Substitutions in a nanobody directed at a Chitinivorax DUF5329 protein

The target was a DUF5329 domain-containing protein from Chitinivorax, possibly a single domain of it. The site comprised a loop and the helical surface beside it. All structures and binding outcomes described here came from computational prediction, not measurement.

Target sequence: MMNKPIMWVALAAAGLIGSAQAALDPDSAHEVEDLLKRMGQSGCTFVHNGDAHTAKEAVAHLRLKLEKAGHRLRTTEDFIDQLASKSNLTGRPYLLRCVGLPEMQSARWLRAELKWMRHRSAAE

Starting nanobody (VHH): QVQLQESGGGLVQAGGSLRLSCAASGSISSIDAMTWYRQAPGKQREWVATMMKSGGKFYASSVEGRFTLSRDNAKNTVYLQMNSLKPEDTAVYYCNLRQGGASYWGQGTQVTVSS

Modelled complex:
Amino acid sequence: MMNKPIMWVALAAAGLIGSAQAALDPDSAHEVEDLLKRMGQSGCTFVHNGDAHTAKEAVAHLRLKLEKAGHRLRTTEDFIDQLASKSNLTGRPYLLRCVGLPEMQSARWLRAELKWMRHRSAAE
Amino acid sequence: QVQLQESGGGLVQAGGSLRLSCAASGSISSIDAMTWYRQAPGKQREWVATMMKSGGKFYASSVEGRFTLSRDNAKNTVYLQMNSLKPEDTAVYYCNLRQGGASYWGQGTQVTVSS
């Protein structure tokens, strides 16, 4: 019990690493968080299984999916393809309605946002 | 009151390129989206491409890979670079701006692609 203070410090650091890095790469974790922020700020309507949801509701739903299954993901593309593209229950694609766009699959919108985000980062 | 000025249309041979511009002026606050549409004679107006406020770029499947959006936020201007033009791209191209639940249209610019 006593001789463990150094081990607890090391375990605390490993615990932080184990929780975040075991799920997504650090760069991918940043990208996923930025995508969720952009989604929440989009003002778009998201359609899941035929039901319309606000952007905030859709983000909350994806955060719940990420909490439950995020440990199986490594990349931002994994998040889009495996969690954000369709209903696990019905297989129906998630759809998105934004002003200025035709209705499209949410995954298509997310990939376009990701491409733009990476373009800005590459310009550094 | 928002005004849109399209420019850059013209006559070009198939395989050629044009660059369209849409400059917005007037009561500009927070632009939600700037969109290109086109209308060929006898056809319905068709969505071409949209630049979202976020910088996200979306294209109709018929133009993806050939057309590229860019913007200059300081000038409130969106550009449509049109490469590998085909006779099927012949149309009047219209710019649309959406802001605050309102929609504003330009007068259109003619693009003609000859065989």
């Amino acid at each position: 019990m006593m001789n463990k203070p150094i081990m607890w410090v090391a375990l605390a650091a490993a615990g932080l690493i184990g929780s975040a890095q075991a799920a997504l790469d650090p760069d991918s974790a940043h990208e996923v968080e930025d995508l969720l922020k952009r989604m929440g700020q989009s003002g778009c309507t998201f359609v899941h299984n035929g039901d319309a949801h606000t952007a905030k509701e859709a983000v909350a739903h994806l955060r719940l999916k990420l909490e439950k299954a995020g440990h199986r993901l490594r990349t931002t593309e994994d998040f889009i393809d495996q969690l954000a593209s369709k209903s696990n229950l019905t297989g129906r694609p998630y759809l998105l309605r934004c002003v200025g766009l035709p209705e499209m699959q949410s995954a298509r919108w997310l990939r376009a946002e990701l491409k733009w985000m990476r373009h800005r980062s590459a310009a550094e | 009151q928002v005004q849109l000025q399209e420019s850059g249309g013209g006559l070009v041979q198939a395989g050629g390129s044009l660059r369209l511009s849409c400059a917005a002026s007037g009561s500009i606050s927070s632009i939600d989206a700037m969109t290109w549409y086109r209308q060929a004679p006898g056809k319905q107006r068709e969505w071409v491409a949209t630049m979202m406020k976020s910088g996200g770029k979306f294209y109709a499947s018929s133009v993806e890979g050939r057309f590229t959006l860019s913007r200059d936020n300081a000038k409130n201007t969106v550009y449509l670079q049109m490469n590998s033009l085909k006779p099927e791209d012949t149309a009047v191209y219209y710019c649309n701006l959406r802001q605050g639940g309102a929609s504003y249209w330009g007068q259109g610019t003619q693009v003609t692609v000859s065989s």

Numbering runs sequentially along each chain, not by an antibody scheme, and residues belong to the binder unless marked as the target's. The target's loop supplied V99, G100, L101, P102 and M104, and its helices supplied R38, R108, W109, A112, E113 and W116. Each trial was built on the running best, initially the starting nanobody, and compared with it.

Trial 1. Upon G55Q, the complex was predicted to form less readily. G55, in CDR2, had only grazed target W116, whereas glutamine packed against it and formed a hydrogen bond. These added contacts did not explain the loss; the loop may depend on backbone angles that glycine adopts easily.

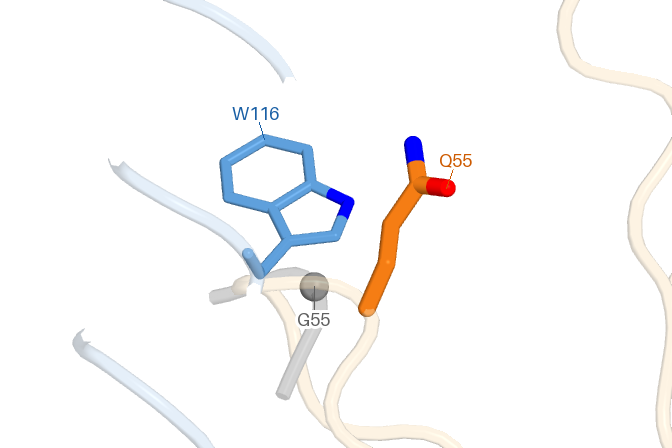
G55Q beside target W116, with the old side chain in gray, the new one in orange and target residues in blue. Dashes in these pictures mark polar contacts in a single prediction; the text follows the consensus of the predictions, so the two can differ.

Trial 2. Predicted binding after A102G was better than that of the running best, and the substitution was carried forward. Neither residue at this CDR3 position made steady contact with the target, so any benefit was presumably indirect, perhaps through loop conformation.

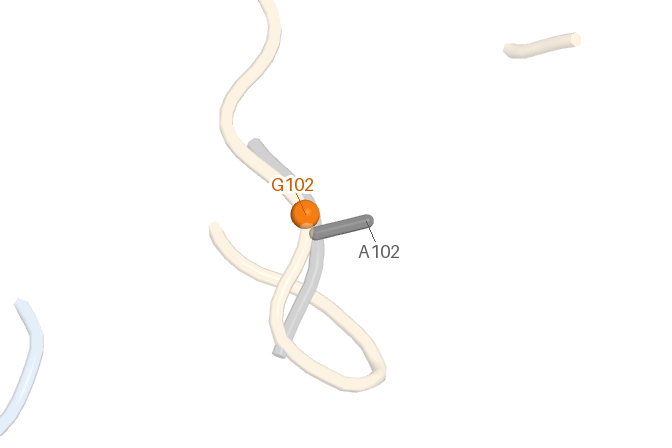
A102G, with no target residue near enough to be drawn.

Trial 3. T50I greatly weakened the predicted interaction, and the complex could not be modelled with confidence. T50, in CDR2, had hydrogen-bonded to the backbone of target G100 while packing against target L101. Isoleucine keeps threonine's branched shape but lacks the hydroxyl, and so probably left that backbone without a partner.

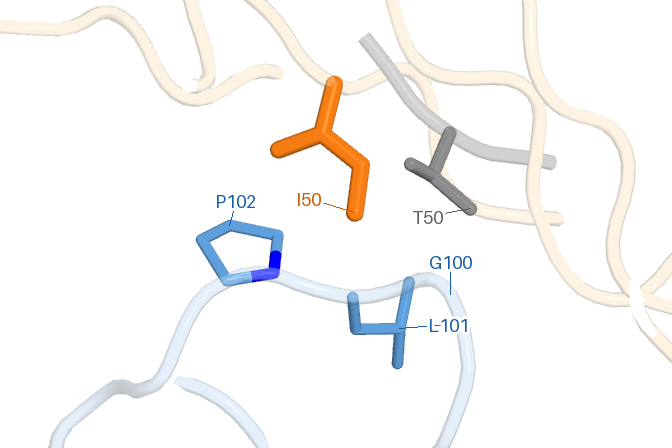
T50I with target G100, L101 and P102.

Trial 4. Introducing T50L sharply lowered the predicted affinity, again leaving no reliable binding arrangement. Leucine is also larger than threonine and wholly nonpolar, so the result suggested that hydrophobic bulk near target L101 could not replace the hydrogen bond to target G100.

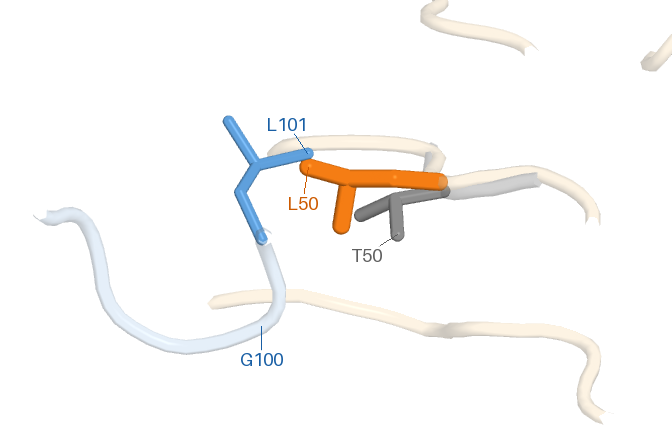
T50L superimposed on the earlier design's pose, with target G100 and L101.

Trial 5. F58M seemed to make little difference to predicted binding and was not retained. F58, in CDR2, had rested on target L101, M104, W109 and A112. Methionine kept these contacts and also reached target R108, suggesting that this largely hydrophobic patch did not require an aromatic ring.

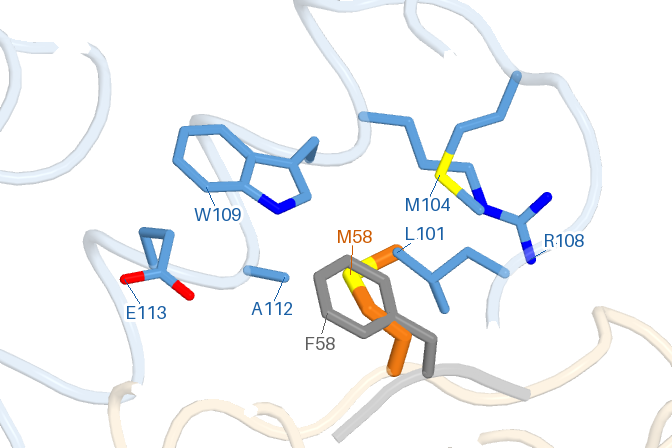
F58M with target L101, M104, R108, W109, A112 and E113.

Trial 6. On this prediction, G56L/F58W/R98K made binding weaker. L56 packed against target E113 and W116, which glycine had only brushed, and W58 added target R108 to phenylalanine's contacts. In CDR3, K98 touched target G100 as well as arginine's partner, target V99. S54, however, lost its hydrogen bond to target E113. Tryptophan may have been too bulky, but no substitution could be singled out.

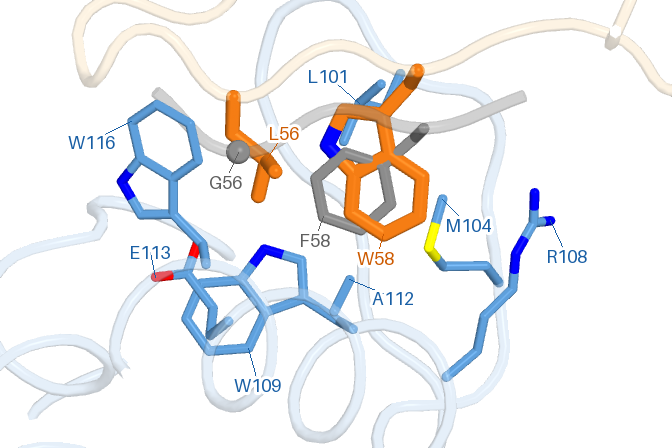
F58W and G56L with target residues including L101, W109, E113 and W116.

Trial 7. Upon T35H, the modelled complex formed far less readily and had no dependable geometry. T35, in CDR1, had shared the backbone of target G100 with T50 as a hydrogen-bonding partner. Histidine can also form hydrogen bonds, but its ring was probably too large for so close an approach.

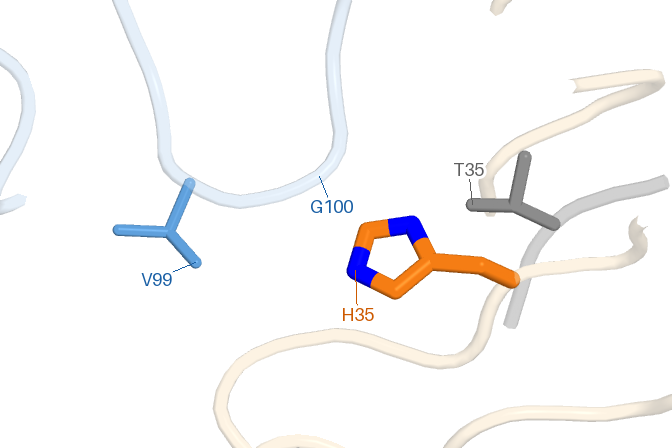
T35H with target V99 and G100.

Trial 8. Predicted binding after A33S/M52E/S54N was far worse than that of the running best, with no trustworthy placement on the target. Previously, A33 had skimmed target V99 and G100, M52 had packed against target L101, and S54 had hydrogen-bonded to target E113. Placing a charge against that leucine was a plausible cause, although M52E was not tested alone.

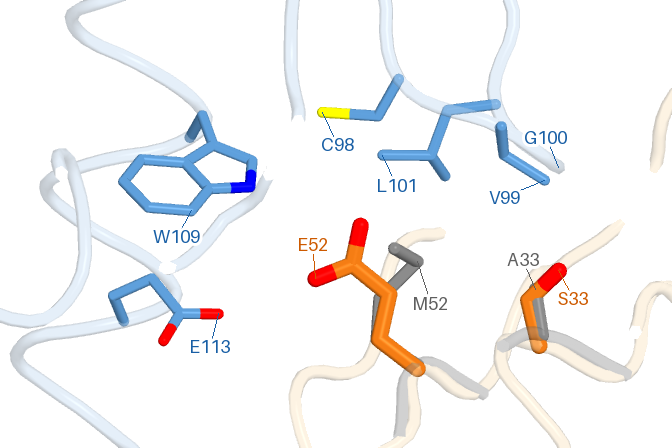
M52E and A33S superimposed on the earlier design's pose, with target residues including V99, G100, L101 and E113.

Trial 9. F58L strengthened the predicted interaction and joined A102G in the running best. Leucine kept phenylalanine's contacts and added target R108, while M52 gained packing against target W109. Methionine at position 58 had also reached target R108 without benefit, so the advantage more likely lay in how the compact, branched leucine fitted the patch.

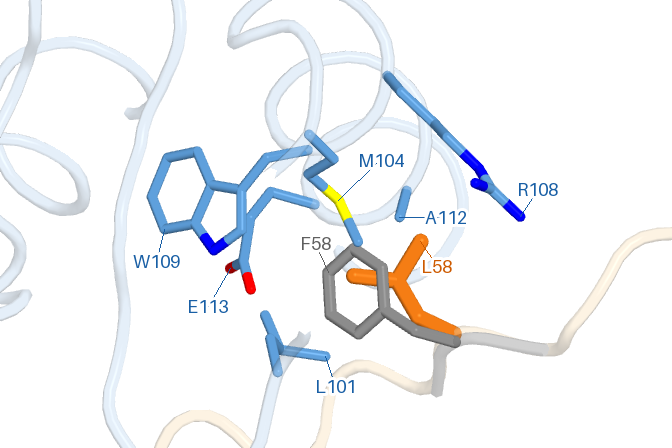
F58L with target L101, M104, R108, W109, A112 and E113.

Trial 10. Introducing T35G/G55D/Y59F lowered the predicted affinity. G35 lost the hydrogen bond to target G100, and D55 packed against target W116 where glycine had scarcely reached. F59, like tyrosine, bonded to target R108 through its backbone. Either the missing hydroxyl at position 35 or the replacement of G55 could have been responsible.

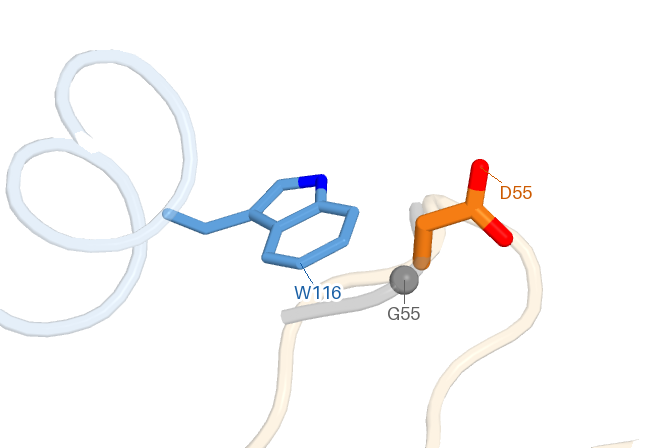
G55D with target W116.

Trial 11. T50V/G56K/K57Y appeared to hurt predicted binding severely. V50 exchanged its contacts with target G100 and L101 for packing on target P102. T35 also lost its bond to target G100, W47 left target L101, and M52 left target W109. K56 packed against target E113 and W116 and formed a salt bridge with the former, but lay near the positive target R38; position 57 remained peripheral. Gains elsewhere, including a salt bridge from E64 to target R108, evidently did not offset the disturbed hold on the loop.

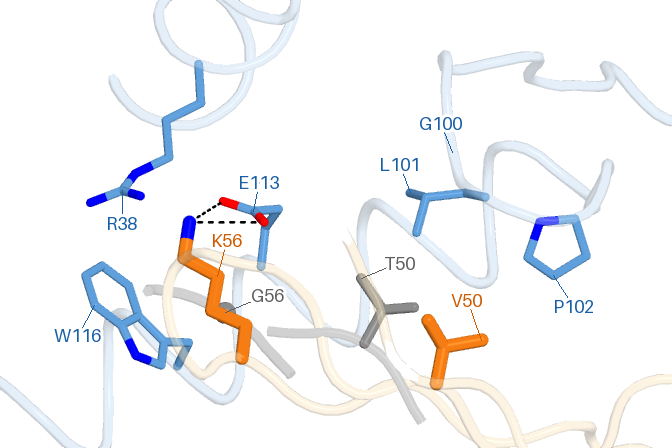
G56K and T50V with target R38, G100, L101, P102, E113 and W116.

Trial 12. On this prediction, S30N/T35S/G56V made binding stronger, and all three were carried forward. Position 30, in CDR1, remained off the interface, and S35 preserved the hydrogen bond to target G100. V56 packed against target A112, E113 and W116, where glycine had offered little, and framework W47 gained target M104. The M52 contact with target W109 and the S54 bond to target E113 were lost. Valine's packing was a plausible source of the gain but was not isolated.

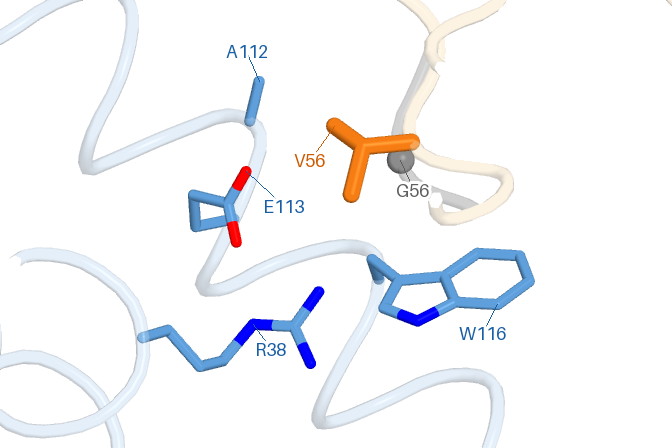
G56V with target R38, A112, E113 and W116.

Trial 13. Upon G55R/V56M/R98P, the complex was predicted to form much less readily. R55 now leaned on target W116, M56 added target W109 to valine's contacts, and P98 still packed against target V99. The contacts did not account for the decline; removing a glycine and introducing a proline may have strained the binder's loops.

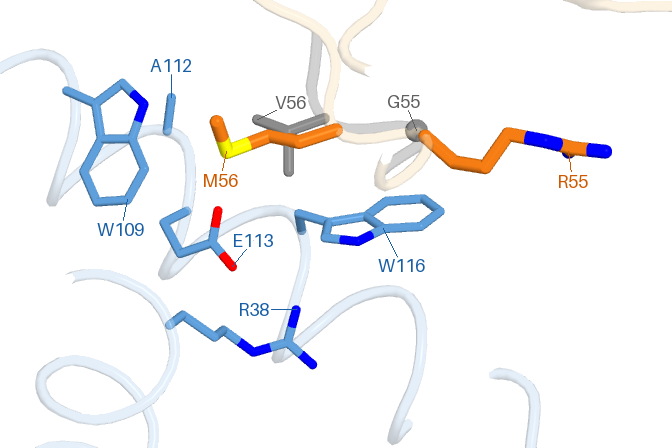
V56M and G55R with target R38, W109, A112, E113 and W116.

Trial 14. Predicted binding after S35G/M52A/G55S fell far below that of the running best. G35 gave up the hydrogen bond to target G100, and A52 no longer reached target L101, while S55, like glycine, only grazed target W116. R98 gained contact with target G100, but shortening two side chains that held the target's loop probably cost more.

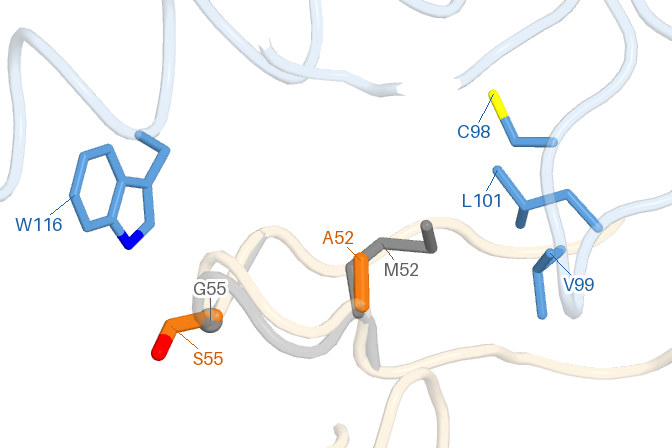
M52A and G55S with target C98, V99, L101 and W116.

Trial 15. S35F greatly weakened the modelled interaction. Phenylalanine packed against target G100 and L101 in place of serine's hydrogen bond. T50 lost its bond to target G100, M52 left target L101, and L58 left target M104. New hydrogen bonds from Y37 to the backbone of target G100, and from the S54 backbone to target W116, suggested that the ring had pushed the binder into a shifted, poorer fit.

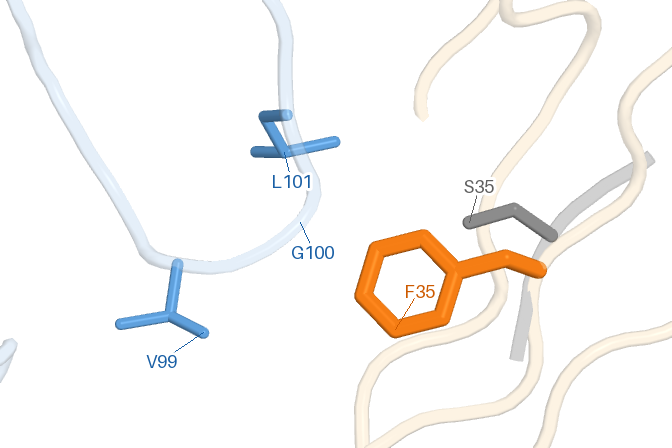
S35F with target V99, G100 and L101.

Trial 16. Introducing D32N/M52E/V56G lowered the predicted affinity substantially, and no convincing complex emerged. D32, in CDR1, had been at the fringe of target V99, whereas M52 had covered target L101 and V56 had rested on the target's helix. Earlier designs had docked with G56, so suspicion fell on M52E, shared with trial 8, though without proof.

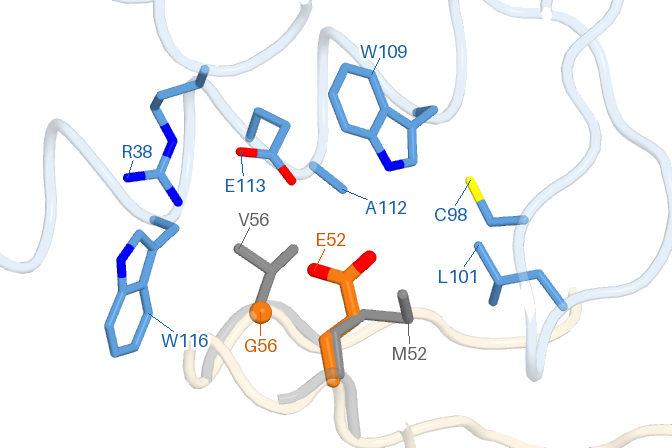
V56G and M52E superimposed on the earlier design's pose, with target residues including L101, A112, E113 and W116.

Trial 17. S54G seemed not to matter for predicted binding and was not retained. By this stage S54 made only glancing contact with target R38 and W116, and glycine still brushed the latter, so there was apparently little to lose.

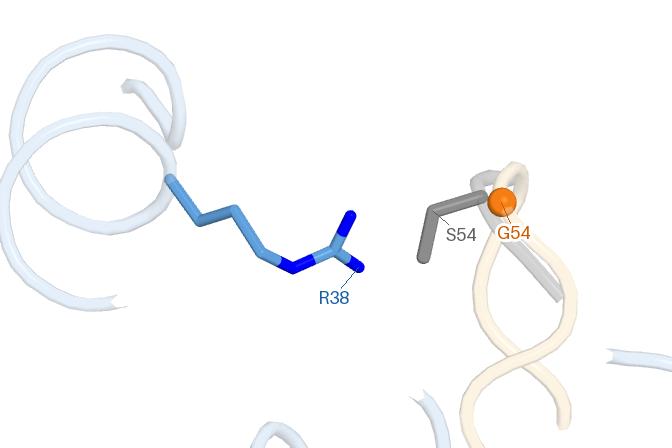
S54G with target R38.

Trial 18. On this prediction, T50R/S54D/R98K made binding much weaker, with no well-defined complex. Beforehand, T50 had engaged target G100 and L101, S54 had been marginal, and R98 had packed against target V99. A long, charged arginine at position 50 was the likeliest cause, given the earlier results there, but it was not separated from the other substitutions.

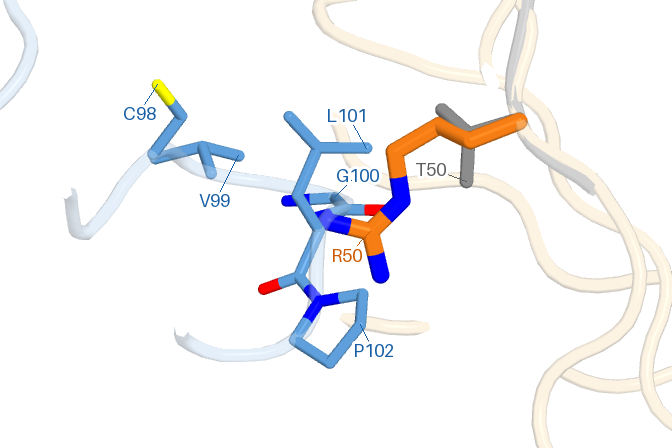
T50R superimposed on the earlier design's pose, with target C98, V99, G100, L101 and P102.

The best design overall was that of trial 12, carrying S30N/T35S/G56V/F58L/A102G. It was predicted to bind far better than the starting nanobody, and its interface was modelled with confidence.

Final sequence: QVQLQESGGGLVQAGGSLRLSCAASGSISNIDAMSWYRQAPGKQREWVATMMKSGVKLYASSVEGRFTLSRDNAKNTVYLQMNSLKPEDTAVYYCNLRQGGGSYWGQGTQVTVSS

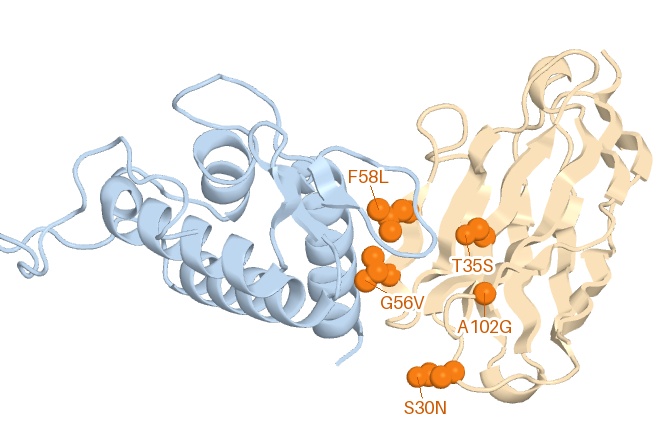
The final complex, with the target in pale blue, the binder in pale orange and side chains differing from the start as orange spheres.

The predictions favored a binder that held the backbone of target G100 with small hydroxyl side chains: serine or threonine at position 35 and threonine at position 50. Around these, they favored hydrophobic cover for target L101 from W47, M52 and position 58, where leucine outperformed phenylalanine and also reached target M104, W109 and A112. Valine at position 56 appeared to suit target A112, E113 and W116. The Y59 backbone bond to target R108 and the packing of R98 on target V99 completed the interface, and glycine was preferred at positions 55 and 102.

The predictions disfavored rings at position 35, loss of either hydroxyl and, on evidence from combined substitutions only, a charged or shortened residue at position 52. Extra contacts alone did not ensure better predicted binding, least of all when they came at the expense of the hold on target G100 and L101.